# Designing a minibinder for a phospholipase D N-terminal domain-containing protein

The target is a phospholipase D N-terminal domain-containing protein from Actinomycetes, possibly just one domain of it.

Target sequence: MPLSRRTLLLTSAAGATAATTVWPLAASAAPYRGPLRTNPFTLGVASGDPDPDGFVLWTRLAPTPLAEDGLGGMPYRNVVVTWELAADERFRKIVRRGVTVARPDRAHSVHVELDGLSPGREFFYRFHAERHTSPVGRTRTAPRRSAQVSALAMSFVSCSQYETGTSPRTAGWPRTSRN

Starting binder: MSAEEQRREFVRLAEIVAFAALDADGEPPVKWDVDVDDDDDGYRIIVEATLRDGRVIRASREVRR

Folding the sequences together gives this model.
């Protein structure tokens, strides 16, 4: 009897189409859980500096990115964003899935830090916010530390690197150290 | 079971858990755990969020073929 559950999602159905209906606002059951009407992924997607075992995925929800309110046309509320990482462009081999929340005090920007991935491999990713889907992003883990890293490491050892003992976060995520 | 249908169910569970977490704490969860098990008998999706104070909100969906 899904009809008896119209209270549950009469809100959703009413929200989209009932915008043309003169419902009393006080009687509406779903006013502010209402959907994003415009696809918010206008800025596309991006990925950050890859490591051999991971990378960072990024997007920002901004239906009108040049809006002067600093929110790119987003409402001032949290928006749930899910993401998928796949080994293939058709998302048949899902490697990871996750959830994050796009916060208004961060301009609804989202970044996802991934690790534990195989080196030197291409991955495909996308984000979802409500019924909207981002463009498919393509990224790649860095190759396994190879001769390049070995040559750099040998250069280090030939100096007084013993005293620092600092092996780097040489691949350094694109975040600042204070973050 | 189609990959697209499974994805929709994942998104739905993720929204349920996320909104419950935000309602309970006012802040996004500090950790997420997602598990999807898909075999000949059906699929099972578990979405779990850990709040700042250690509380866990979990939802699951199981569909048999």

Every structure and binding outcome here comes from computation, not experimental measurement.

## Trial 1: E15R

E15R, in the binder's first helix, is predicted to be deleterious. It reverses a charge, but neither the starting design nor the variant has a reliably placed binding mode, so contacts cannot explain the difference. The starting design stays.

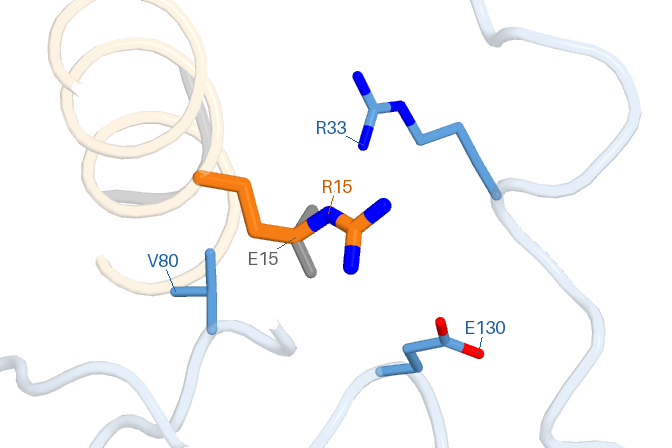
E15R near target R33, V80 and E130, with the old side chain in gray, the new one in orange and target residues in blue. Here and below, any dashes link polar atoms that lie close in one sampled model; the discussion ignores those that don't recur across predictions.

## Trial 2: V36W

With V36W, in the binder's first strand, predicted affinity is much higher. The valine design has no dependable placement, whereas the variant settles with W36 against target I94, V95, R96 and R97. The broad indole ring probably anchors the binder by covering nonpolar surface that valine cannot reach, which can include the aliphatic stems of arginines. This becomes the best design so far.

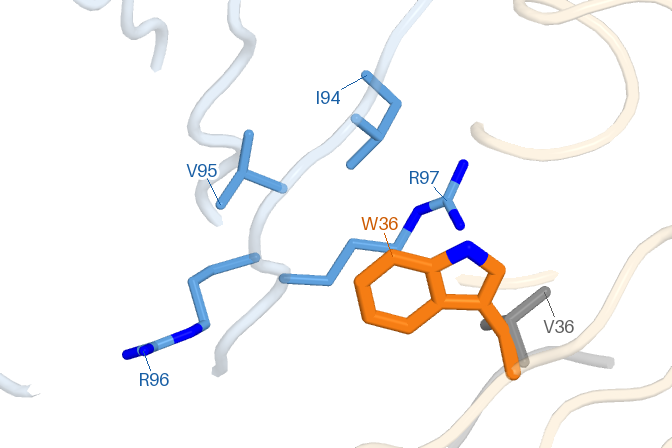
V36W beside target I94, V95, R96 and R97.

## Trial 3: F10L

F10L, in the first helix, reduces predicted binding. Binder F10 lies across target T82, R97, G98 and V99, while leucine keeps only T82 and R97. A flat ring may fit better over the exposed backbone of a glycine. As the binder shifts, its V11 meets target E130 and its P28 leaves target R103. F10 is retained.

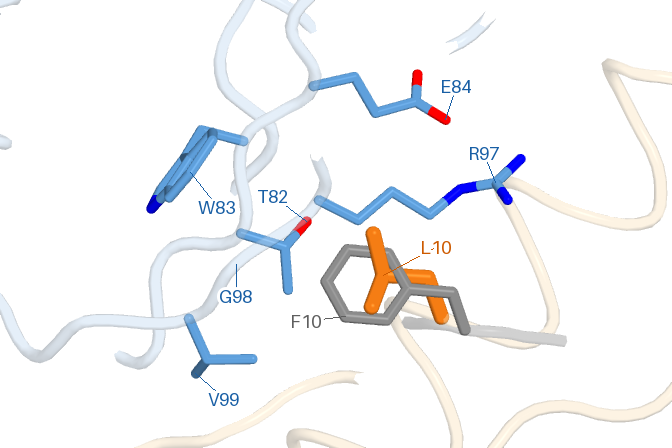
F10L with target T82, E84, R97, G98 and V99.

## Trial 4: R52Y

The loop substitution R52Y is expected to give a much weaker binder. Binder R52 has no persistent contact with the target, yet with tyrosine the complex can no longer be modelled with confidence. No lost contact at this position accounts for that, and R52 stays.

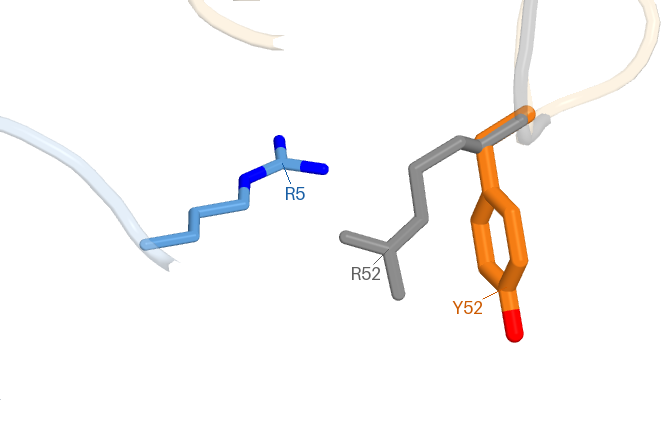
R52Y near target R5, with the variant overlaid on the earlier pose.

## Trial 5: D25E

Predicted affinity is far lower with D25E, at the end of the first helix. Neither acid touches the target steadily, but the binder moves and its Q6 loses a hydrogen bond to target R97. The shorter aspartate may help shape the helix end, although the contacts do not establish this. The substitution is dropped.

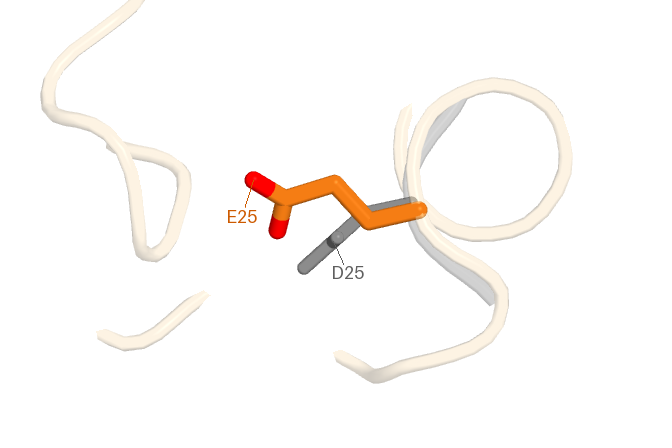
D25E, with no target residue near enough to draw.

## Trial 6: P28E and V34F

Together, P28E in a loop and V34F in the first strand are predicted to be strongly deleterious. Binder P28 rests against target V101 and R103, and binder V34 against target R97; the variant has no reliable placement. Glutamate replaces a rigid nonpolar ring with a flexible charge, and phenylalanine may crowd the space that valine fills. Either could be responsible, and neither is kept.

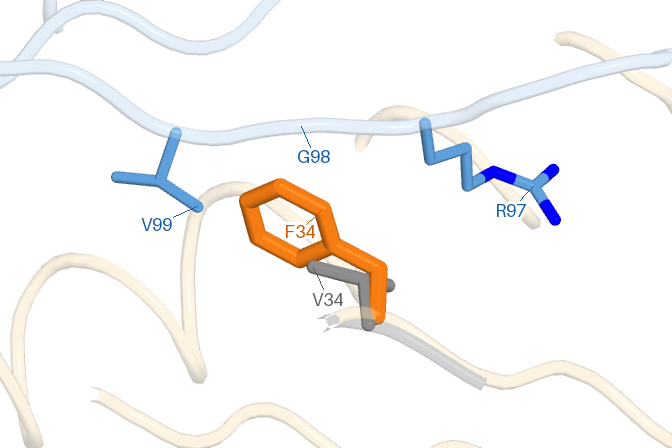
V34F near target R97, G98 and V99, overlaid on the earlier pose.

## Trial 7: D33V

D33V, in the first strand, improves predicted binding. Neither residue makes a lasting target contact, and the adjusted pose loses the contact between binder E15 and target V80, so the interface offers no direct explanation. Valine favors β-strands much more than aspartate does and may steady the strand that carries binder W36. The best design so far now contains V36W and D33V.

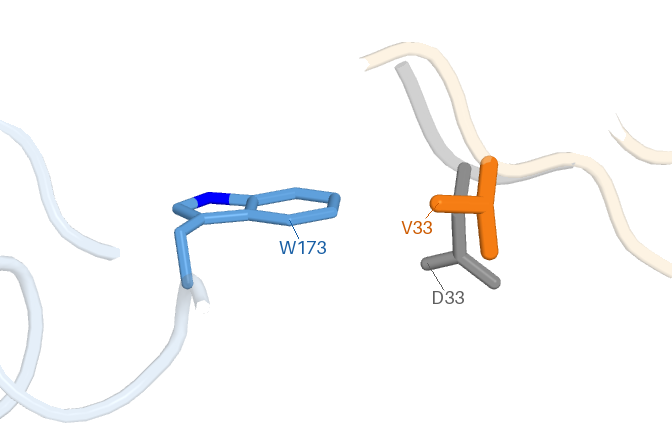
D33V near target W173.

## Trial 8: F19L

With F19L, in the first helix, the design is expected to be a far weaker binder. Binder F19 reaches target Y32, R33 and V80, whereas leucine only grazes V80. The pose changes and binder V11 gains target H128, but this apparently cannot make up for the surface the aromatic ring covers. F19 stays.

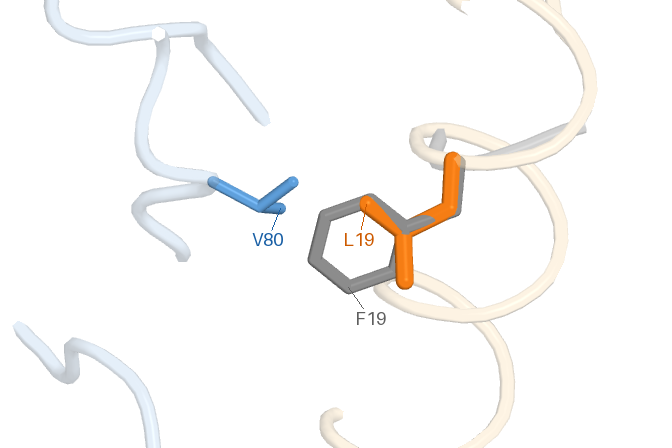
F19L beside target V80.

## Trial 9: F10L

F10L, now in the design carrying V33, sharply lowers predicted affinity. Leucine again keeps target T82 and R97 while giving up G98 and V99. In the shifted pose, binder V11 gains target H128 and E130, but binder R7 loses target E84 and binder F19 loses target V80. The same local loss in two backgrounds suggests that leucine cannot match the ring's coverage, and F10 is kept.

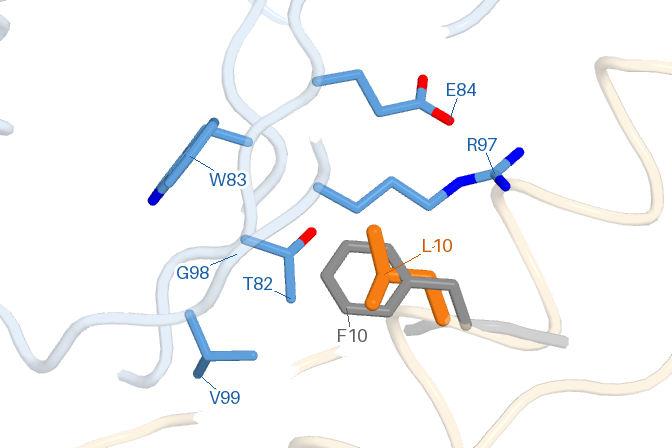
F10L among target T82, E84, R97, G98 and V99.

## Trial 10: F19E and P28V

Predicted binding is greatly reduced by F19E in the first helix combined with P28V in the loop. Binder E19 holds none of phenylalanine's contacts with target Y32, R33 and V80, while binder V28 preserves proline's contacts with target V101 and R103. That pattern and the F19L result point toward the missing ring, but the pose also moves and an effect of P28V cannot be excluded. Both are discarded.

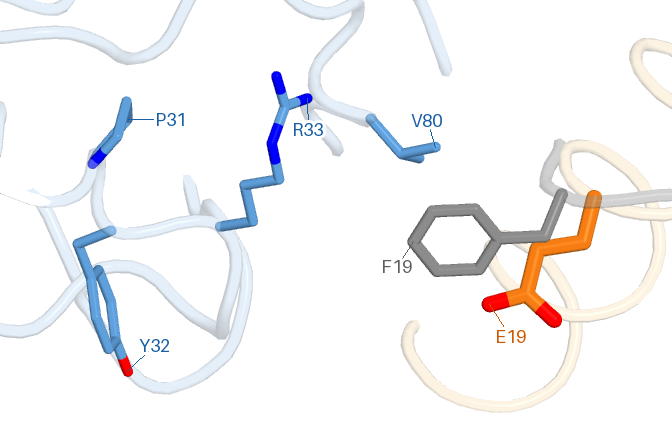
F19E near target P31, Y32, R33 and V80.

## Trial 11: A14R

A14R, in the first helix, is predicted to be highly deleterious. The methyl group of binder A14 sits against target V99, and with arginine no trustworthy binding mode emerges. A long, charged side chain probably cannot fit where the helix approaches the target's strands so closely. A14 remains.

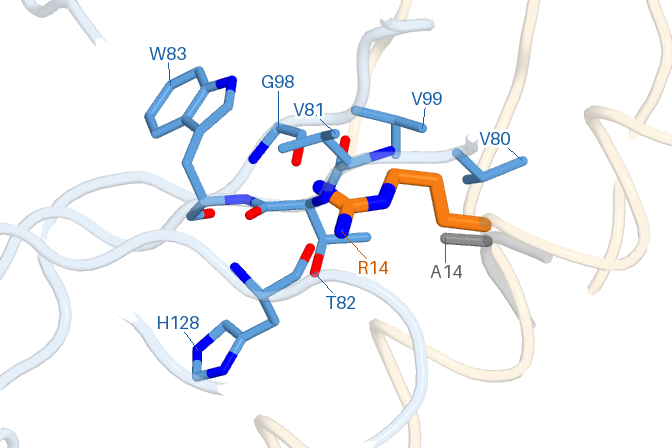
A14R overlaid on the earlier pose, near target V80, T82, V99 and H128.

## Trial 12: E27K

The loop substitution E27K leaves predicted affinity much lower. Binder E27 forms a salt bridge with target R103; lysine has no stable target contact, and the binder shifts. Reversing the charge removes that attraction and may add repulsion, so the acid appears to matter. E27 is retained.

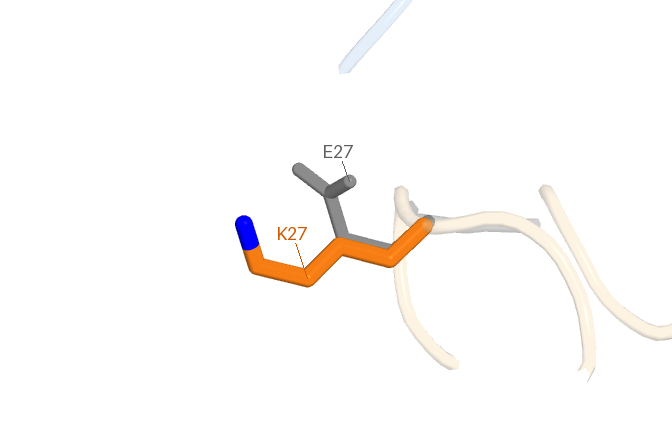
E27K, with no target residue within drawing range.

## Trial 13: F10E

F10E is expected to make a much weaker binder. Binder F10 covers target T82, R97, G98 and V99, whereas the glutamate variant cannot be placed reliably. Although target R97 offers an opposite charge, burying a carboxylate against the rest of this patch is likely costly. As with leucine, the result suggests a need for a broad nonpolar ring, and F10 stays.

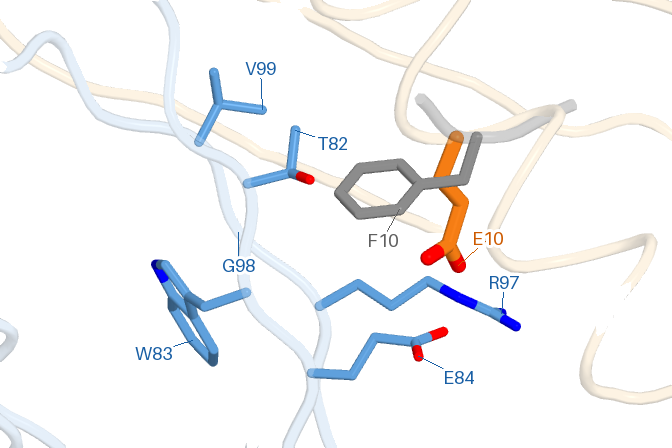
F10E overlaid on the earlier pose, near target T82, E84, R97, G98 and V99.

## Trial 14: R7T and A18F

R7T and A18F, both in the first helix, are jointly predicted to be beneficial. Binder R7 lies against target E84 and H128 but brings its positive charge close to target R126. Threonine keeps both contacts, removes the like-charge pairing and hydrogen bonds to E84 and R126. Binder A18 touches only target V80, while phenylalanine extends to N78 and V101 as well.

The pose adjusts: binder F10 gains target E84, binder V11 gains target H128, and binder P28 trades target R103 for N78. Binder F19 loses target V80. Better polar pairing and wider nonpolar coverage are both plausible causes, and this trial cannot separate them. Both substitutions join the best design so far.

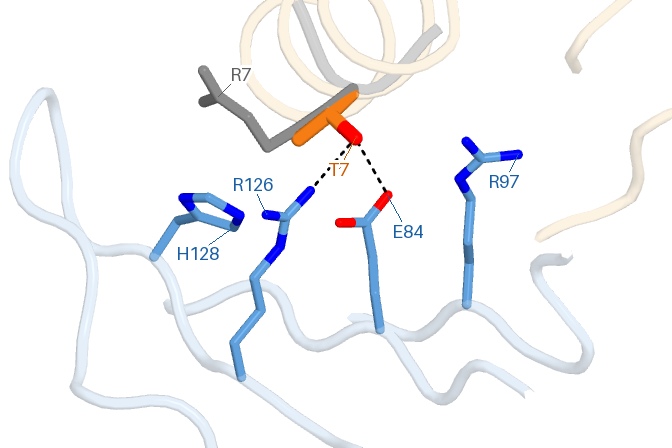
R7T with target E84, R97, R126 and H128.

## Trial 15: F18E

Predicted binding falls steeply with F18E. Binder F18 spans target N78, V80 and V101, and with glutamate the placement becomes uncertain. Both alanine and phenylalanine support a defined complex here, so a charge facing two valines is a likely problem, on top of the lost ring. F18 is kept.

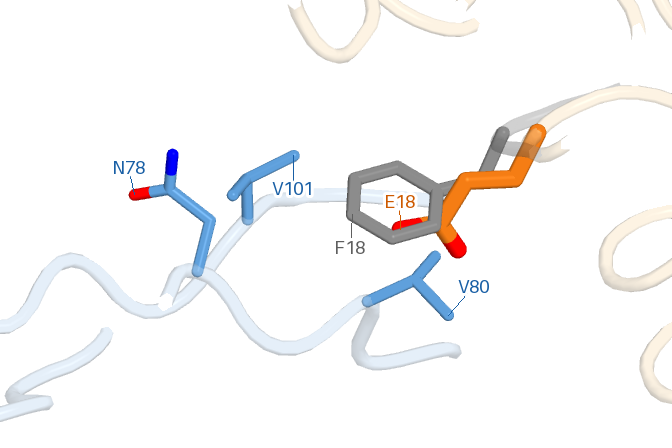
F18E overlaid on the earlier pose, near target N78, V80 and V101.

## The final design

The best design overall comes from trial 14 and carries R7T, A18F, D33V and V36W. Its interface is modelled with confidence, and its predicted binding is much stronger than that of the start.

Final binder: MSAEEQTREFVRLAEIVFFAALDADGEPPVKWVVDWDDDDDGYRIIVEATLRDGRVIRASREVRR

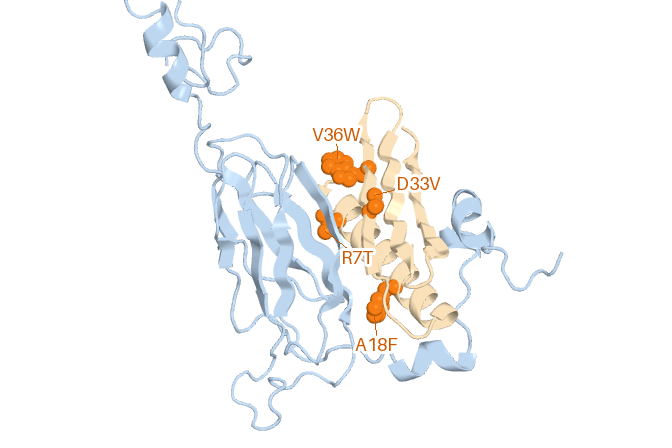
The final complex, with the target in pale blue, the binder in pale orange and side chains that differ from the start as orange spheres.

## What the target wants from a binder

The predictions favor a helix and a strand laid across the target's exposed strands, with aromatic side chains covering much of the surface. Binder W36 meets target I94, V95 and R97, and binder F10 covers target T82, E84, R97, G98 and V99. Binder F18 lies over target N78, V80 and V101, and binder W32, never varied, contacts target V80 and V99.

Smaller nonpolar residues fill in around them: binder A14 against target V99, V11 against target H128, V34 against target R97 and G98, and P28 against target N78 and V101. Near target E84 and R126, the models accommodate a short hydrogen-bonding residue, binder T7, although its benefit is seen only together with F18.

The predictions disfavor leucine at binder positions 10 and 19, glutamate at 10 and 18, arginine at 14 and lysine at 27. F19 and E27 matter in earlier designs and are worth keeping, though neither is among the final model's main contacts. Positions without steady contacts also deserve care, since the models prefer valine to aspartate at binder position 33, aspartate to glutamate at 25 and arginine to tyrosine at 52.